User: The target is a DUF1330 domain-containing protein from Pseudomonadota.

Target sequence: MKGYWIVRCHVYDHEEFLKYVEISQSIVEKFGGSFLIRGGKQLEKETTGYERTVVVEFPDFITAKECYESNEYQKALSHINKSANRTVAIVEGLT

Starting nanobody, numbered sequentially: QVQLQESGGGLVQPGGSLRLSCIASGRISDLFIIGWFRQVPGKERTFVSGIELGSDNTYYVNSVKGRFTISRDRAKNTVYLQMNSLKPEDTAVYYCAAYGLYKSNIYWGQGTQVTVSS

Predicted structure:
Amino acid sequence: MKGYWIVRCHVYDHEEFLKYVEISQSIVEKFGGSFLIRGGKQLEKETTGYERTVVVEFPDFITAKECYESNEYQKALSHINKSANRTVAIVEGLT
Amino acid sequence: QVQLQESGGGLVQPGGSLRLSCIASGRISDLFIIGWFRQVPGKERTFVSGIELGSDNTYYVNSVKGRFTISRDRAKNTVYLQMNSLKPEDTAVYYCAAYGLYKSNIYWGQGTQVTVSS
């Protein structure tokens, strides 16, 4: 069963946000994560105000959780916590 | 590979305007953000503006908000930076930069000089 990060994001500090983008890419890759959606075209239908969506696929749920909880990712959170409001869910896929 | 080619720099008086262009070529499908950095001699490159290619979401450093506008022409693979109300502190070499999706470093153009002086 694959693991996923499902993220909806509103960015309010653009310079700080890009620091997070630079740092987080290598961390996700280190844990075998793959960006399936990364700021693509979207239409918000309900509960709007989150103009950017990210979906990351990991080999399994435990790996997705370990990436988020890793020391490296938790340090990267300092940039995103100053720059964006997010909903973040770690979920298991059907396959 | 991705190649970025800037143009549109020059000399302008304070309060003036310039429009920079960045033409992207090569594996453009590998990119998700294109934008602009600037560099003053002896200092590091600093972020100016960016546009997310999938959504057209735009990003700006606070010091240029309201004065600079980033846009793109999808058909021409070109990103523009409209710079209005230019100030002497905007004097720098402006670099087009592109963020790659996976395994990519930031791609850089050659730079174009912008000089704001009386």

Expert: All structures and binding effects discussed here are computed, not measured.

User: The first candidate is E52Y. In the binder's CDR2, Glu52 lies against the target's Gly39 and forms a salt bridge with its Arg52. What happens?

Expert: Predicted binding is sharply reduced, and no reliable pose emerges. Tyrosine is neutral and bulkier, so it probably forfeits the charge pairing and crowds the site.

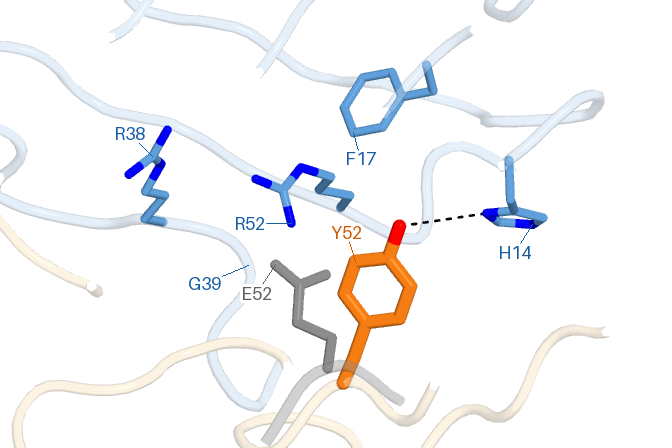
E52Y near target His14, Arg38, Gly39 and Arg52, with the old side chain gray, the new one orange and target residues blue. Only one of the repeated predictions is pictured each time, with dashes for its possible hydrogen bonds; the discussion ignores those that don't recur across predictions.

User: What about N57K? Asn57, also in CDR2, hydrogen-bonds to the backbone of target Glu51.

Expert: It scores far below the incumbent, still the starting design. The pose is uncertain, but a positive lysine may sit poorly near the target's Arg52.

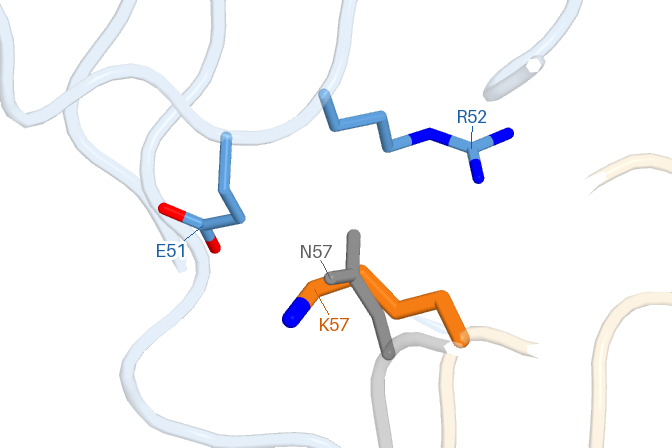
N57K with target Glu51 and Arg52.

User: Ile33 in CDR1 only grazes target Leu18. How does I33W do?

Expert: It is much inferior by the score, with no dependable placement on the target. There may be too little room for tryptophan.

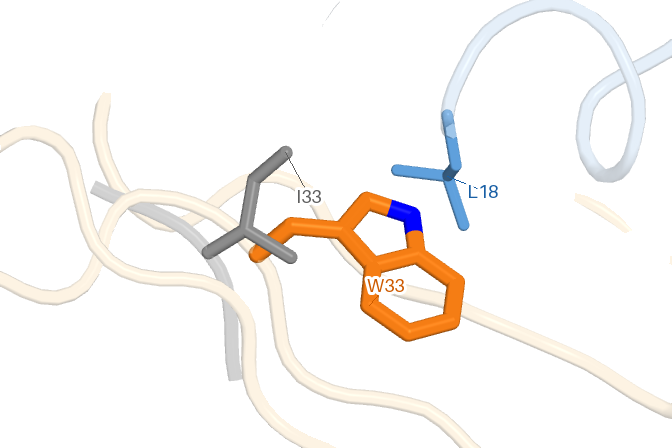
I33W beside target Leu18.

User: And Y99F+Y102F in CDR3? Tyr99 rests on and hydrogen-bonds to target Glu22, while Tyr102 brushes target Gln25 and Glu29.

Expert: Predicted binding is reduced. Phe99 loses Glu22 and only skims the target's Leu18 and Val21, while Phe102 keeps the same light contacts. That points to the missing hydroxyl at 99, though the mutations are not separated.

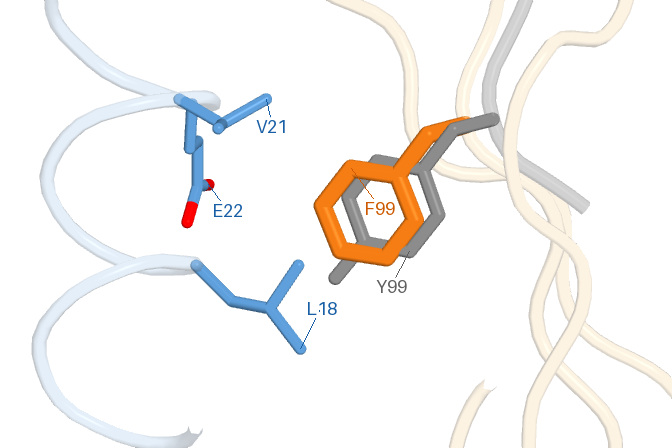
Y99F with target Leu18, Val21 and Glu22.

User: Next is G54I+Y102H. Gly54 in CDR2 makes a backbone-to-backbone hydrogen bond with target Lys41, and Tyr102 lightly touches the target.

Expert: The pair scores far below the incumbent. His102 changes little, but Ile54 loses the Lys41 bond and merely grazes target Gly40. The binder's Glu52 loses its packing, and its Ser55 trades a backbone bond to target Gly39 for contact with Gly40. A branched residue may distort CDR2, although neither mutation is tested alone.

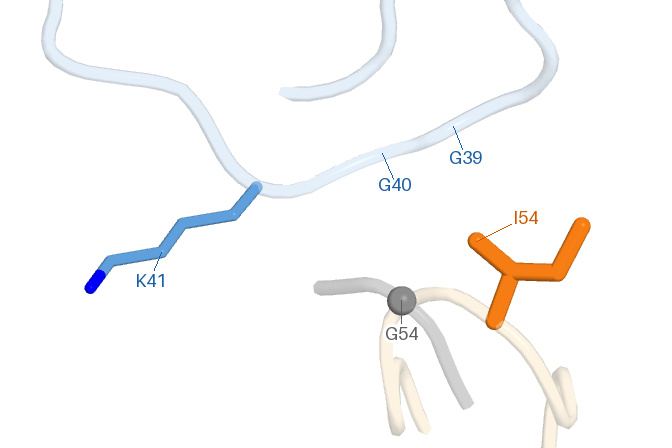
G54I with target Gly39, Gly40 and Lys41.

User: What does S55N do to that backbone bond between Ser55 and target Gly39?

Expert: The candidate is inferior by the score. Asn55 bonds to Gly39's backbone through its side chain instead, and the binder's Glu52 slips off Gly39. CDR3 contacts also rearrange, so the larger residue may shift the whole fit.

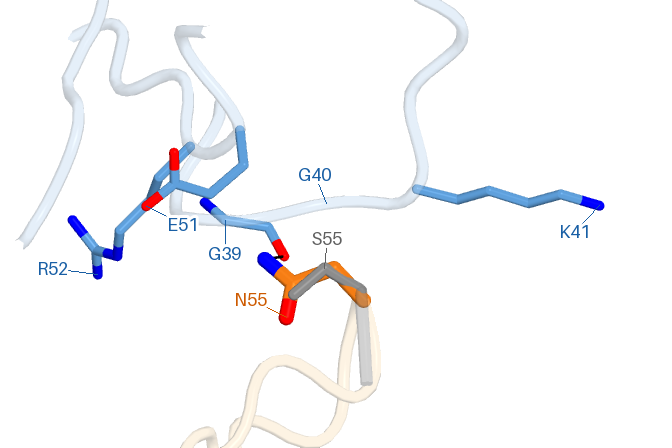
S55N with target Gly39, Lys41 and Glu51.

User: Lys103 in CDR3 makes only glancing contact with target Gln25 and Glu29. How about K103S?

Expert: Predicted binding is essentially unchanged, so the incumbent stays. Ser103 gains a backbone bond to Gln25 and the binder's Leu101 settles against target Arg38, without net benefit. The lysine seems dispensable.

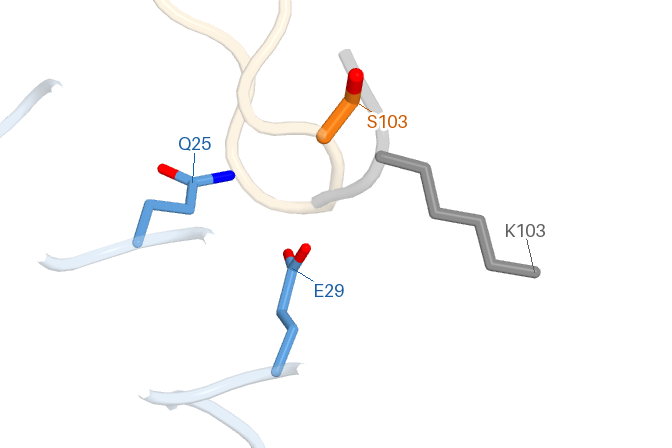
K103S with target Gln25 and Glu29.

User: Tyr59 in CDR2 leans on target His14. What comes of Y59H?

Expert: Predicted binding is greatly reduced, and the pose cannot be trusted. A smaller, more polar ring probably covers this patch less well.

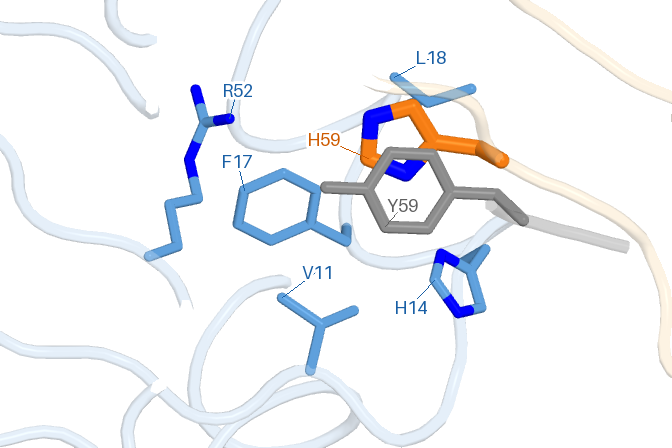
Y59H with target His14, Phe17 and Leu18.

User: And S55R, replacing the serine whose backbone bonds to target Gly39?

Expert: That scores far below the incumbent, without a convincing pose. Arginine may be too large here, and it brings positive charge near the target's Lys41 and Arg52.

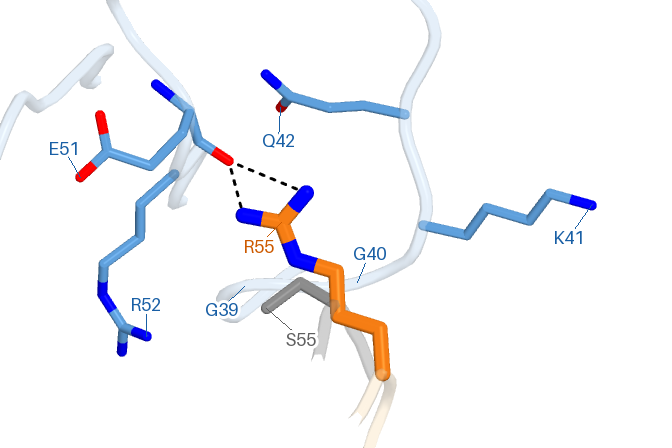
S55R with target Gly39, Lys41 and Arg52.

User: How does Y59W fare, in place of the tyrosine on target His14?

Expert: Predicted binding is improved, making it the new incumbent. Trp59 lies against the target's His14, Phe17 and Leu18. The binder's Phe37 and Tyr99 also meet Leu18, and its Leu101 meets target Arg38. Broader hydrophobic contact apparently outweighs the loss of hydrogen bonds from the binder's Ser55 and Asn57.

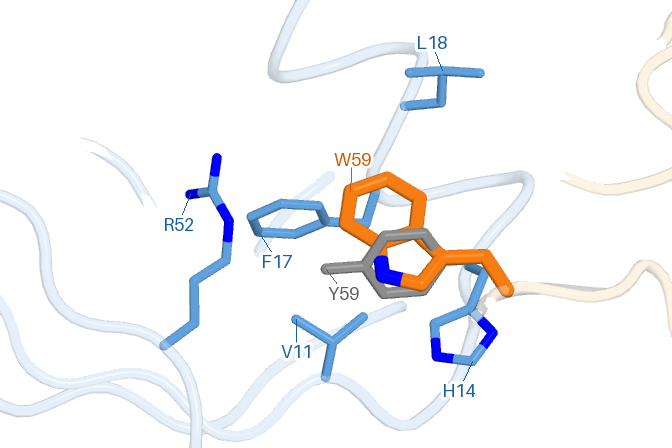
Y59W with target His14, Phe17 and Leu18.

User: Tyr102 now skims the target's Gln25, Glu29 and Phe35. What about Y102K?

Expert: It scores level with the incumbent and is not kept. Lys102 brushes Gln25 and Glu29 without forming a salt bridge, and the binder's Leu101 stops packing on target Arg38. The aromatic ring at 102 appears to contribute little.

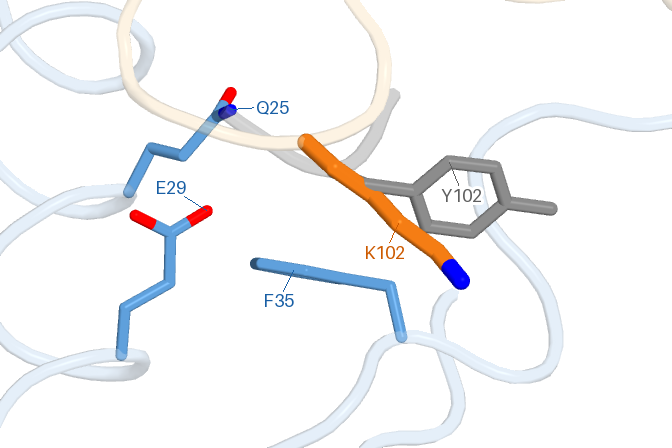
Y102K with target Gln25, Glu29 and Phe35.

User: Leu101 in CDR3 rests against target Arg38 and bonds to it through the backbone. What follows from L101N?

Expert: This candidate is superior by the score and is carried forward. Asn101 hydrogen-bonds to Arg38 with its side chain and to target Gln25 with its backbone, while the binder's Lys103 loses its own Gln25 bond. An amide plausibly suits these polar neighbors better than leucine does.

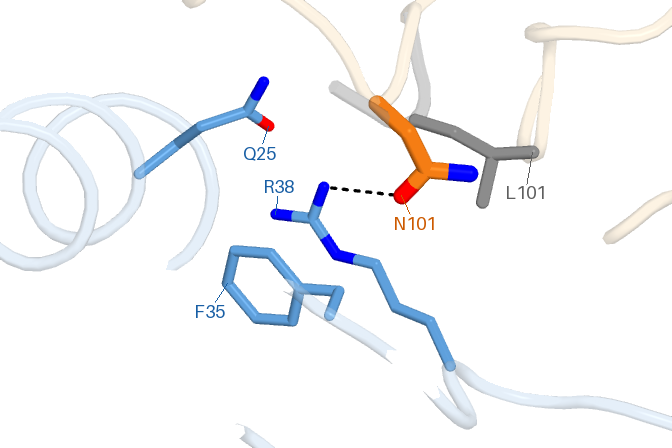
L101N with target Gln25, Phe35 and Arg38.

User: Now Y102M+S104K. Tyr102 grazes target Gln25 and Glu29. Ser104 sits against target Gln25 and Ser26, and hydrogen-bonds to Ser26 and Glu29.

Expert: Predicted binding is improved, and both mutations join the incumbent. Met102 makes a backbone bond to Gln25, while Lys104 has no lasting target contact. The binder's Ile33 now packs against target Leu18, and its Asn105 bonds to target Glu22's backbone. Trp59 gains a hydrogen bond to His14 but leaves Phe17 and Leu18, and Tyr99 loses its Glu22 bond. CDR3 seems to reseat, and neither mutation can be credited alone.

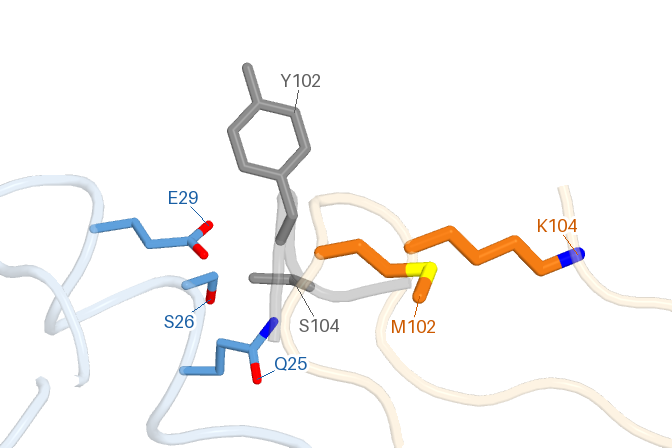
S104K and Y102M with target Gln25, Ser26 and Glu29.

User: What about M102P, where the methionine's backbone bonds to target Gln25?

Expert: It scores below the incumbent. Pro102 rests on target Glu29, and the Gln25 bond disappears. Proline has no backbone NH and restricts the loop, either of which could explain that.

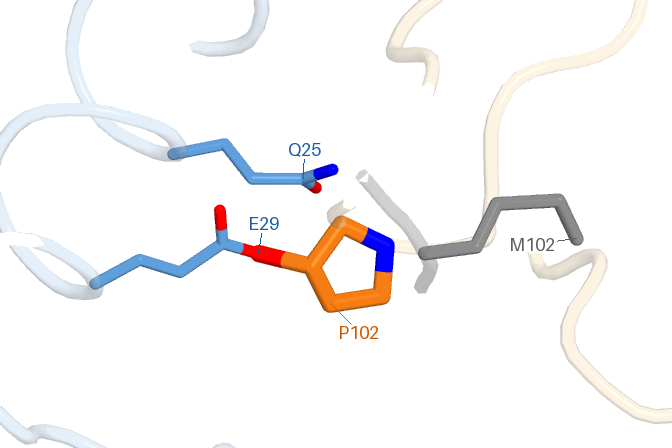
M102P with target Gln25 and Glu29.

User: Consider F32Y+E52D. Phe32 in CDR1 lies against target Val21 and Arg38, and Glu52 touches target Gly39 and pairs with target Arg52.

Expert: Predicted binding is heavily reduced, with no reliable pose. Aspartate may be too short for the salt bridge, or the added hydroxyl may not fit near Val21. Either or both could be responsible.

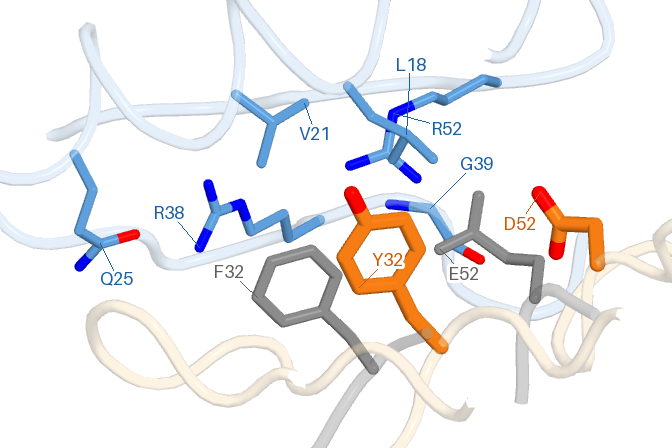
F32Y and E52D with target Val21, Arg38 and Arg52.

User: Trp59 currently touches and hydrogen-bonds to target His14. What does the reversion W59Y do?

Expert: It is inferior by the score. Tyr59 keeps the packing but lacks the hydrogen bond. Together with the earlier results at this position, that suggests the large indole ring fits best.

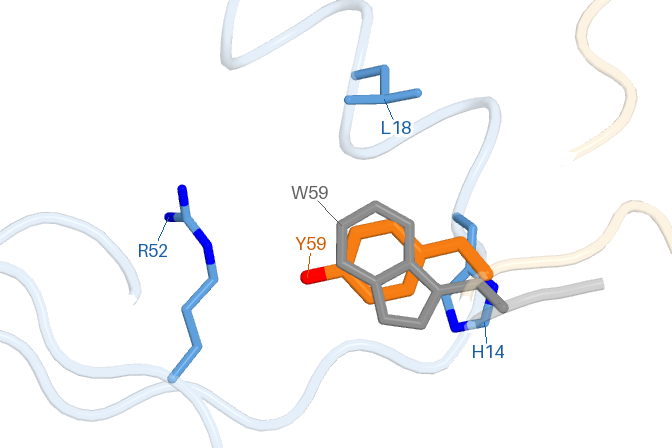
W59Y with target His14, Leu18 and Arg52.

User: Tyr99 now sits against target Leu18. How about Y99H?

Expert: The candidate scores far below the incumbent. His99 keeps Leu18 and even adds packing and a hydrogen bond with target Glu22, so the contacts do not explain the drop.

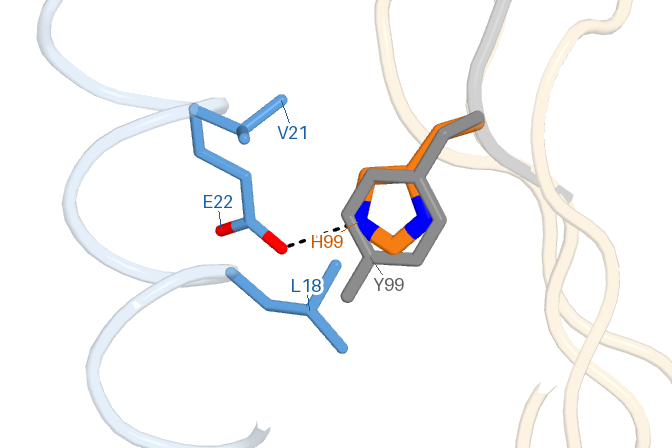
Y99H with target Leu18, Val21 and Glu22.

User: Ser55 now only brushes the target's Gly39, Gly40 and Lys41. What does S55R do in this setting?

Expert: Predicted binding is greatly reduced. Arg55 lies against the target's Gly40, Lys41 and Glu51 and bonds to Glu51's backbone, and the binder's Tyr99 regains its Glu22 bond. However, the binder's Gly54 loses its Lys41 bond and its Glu52 stops packing on target Arg52. Bulk at 55 probably displaces CDR2.

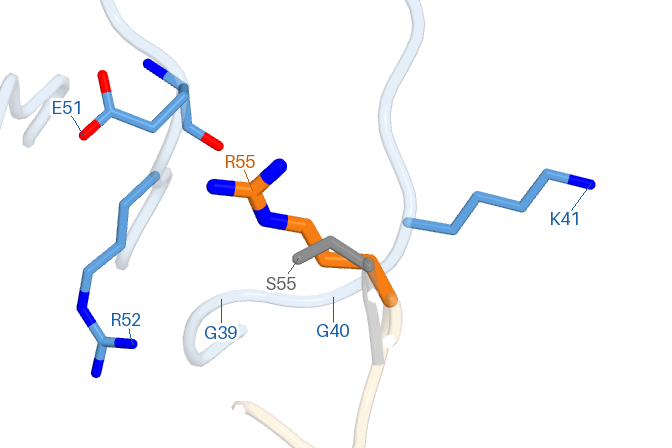
S55R with target Gly40, Lys41 and Glu51.

User: Which design is best overall?

Expert: The one carrying Y59W+L101N+Y102M+S104K. It scores far above the start, and its interface is predicted with confidence.

Final sequence: QVQLQESGGGLVQPGGSLRLSCIASGRISDLFIIGWFRQVPGKERTFVSGIELGSDNTWYVNSVKGRFTISRDRAKNTVYLQMNSLKPEDTAVYYCAAYGNMKKNIYWGQGTQVTVSS

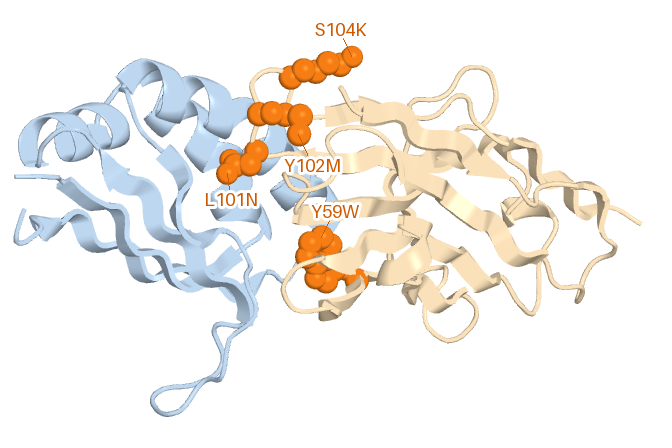
The final complex, with the target pale blue, the binder pale orange and side chains that differ from the start as orange spheres.

User: What does this target want from a binder?

Expert: The predictions favor hydrophobic cover for the target's His14, Leu18 and Val21. The binder supplies it with tryptophan at 59, tyrosine at 99, Ile33, Phe32 and framework Phe47.

Beside the target's Gly39 to Lys41 loop, they favor a compact CDR2, with glutamate at 52 to pair with target Arg52, glycine at 54 for the backbone bond and a small serine at 55.

In CDR3, they favor asparagine at 101 facing target Arg38, backbone bonds from Gly100 and Met102 to target Gln25, and Asn105 and Ile106 against target Glu22. Binder positions 102 and 103 tolerate some side-chain variation.

They disfavor bulk at binder positions 33, 52 and 55, and probably 54, along with positive charge at 55 or 57, histidine at 59 or 99, and proline at 102.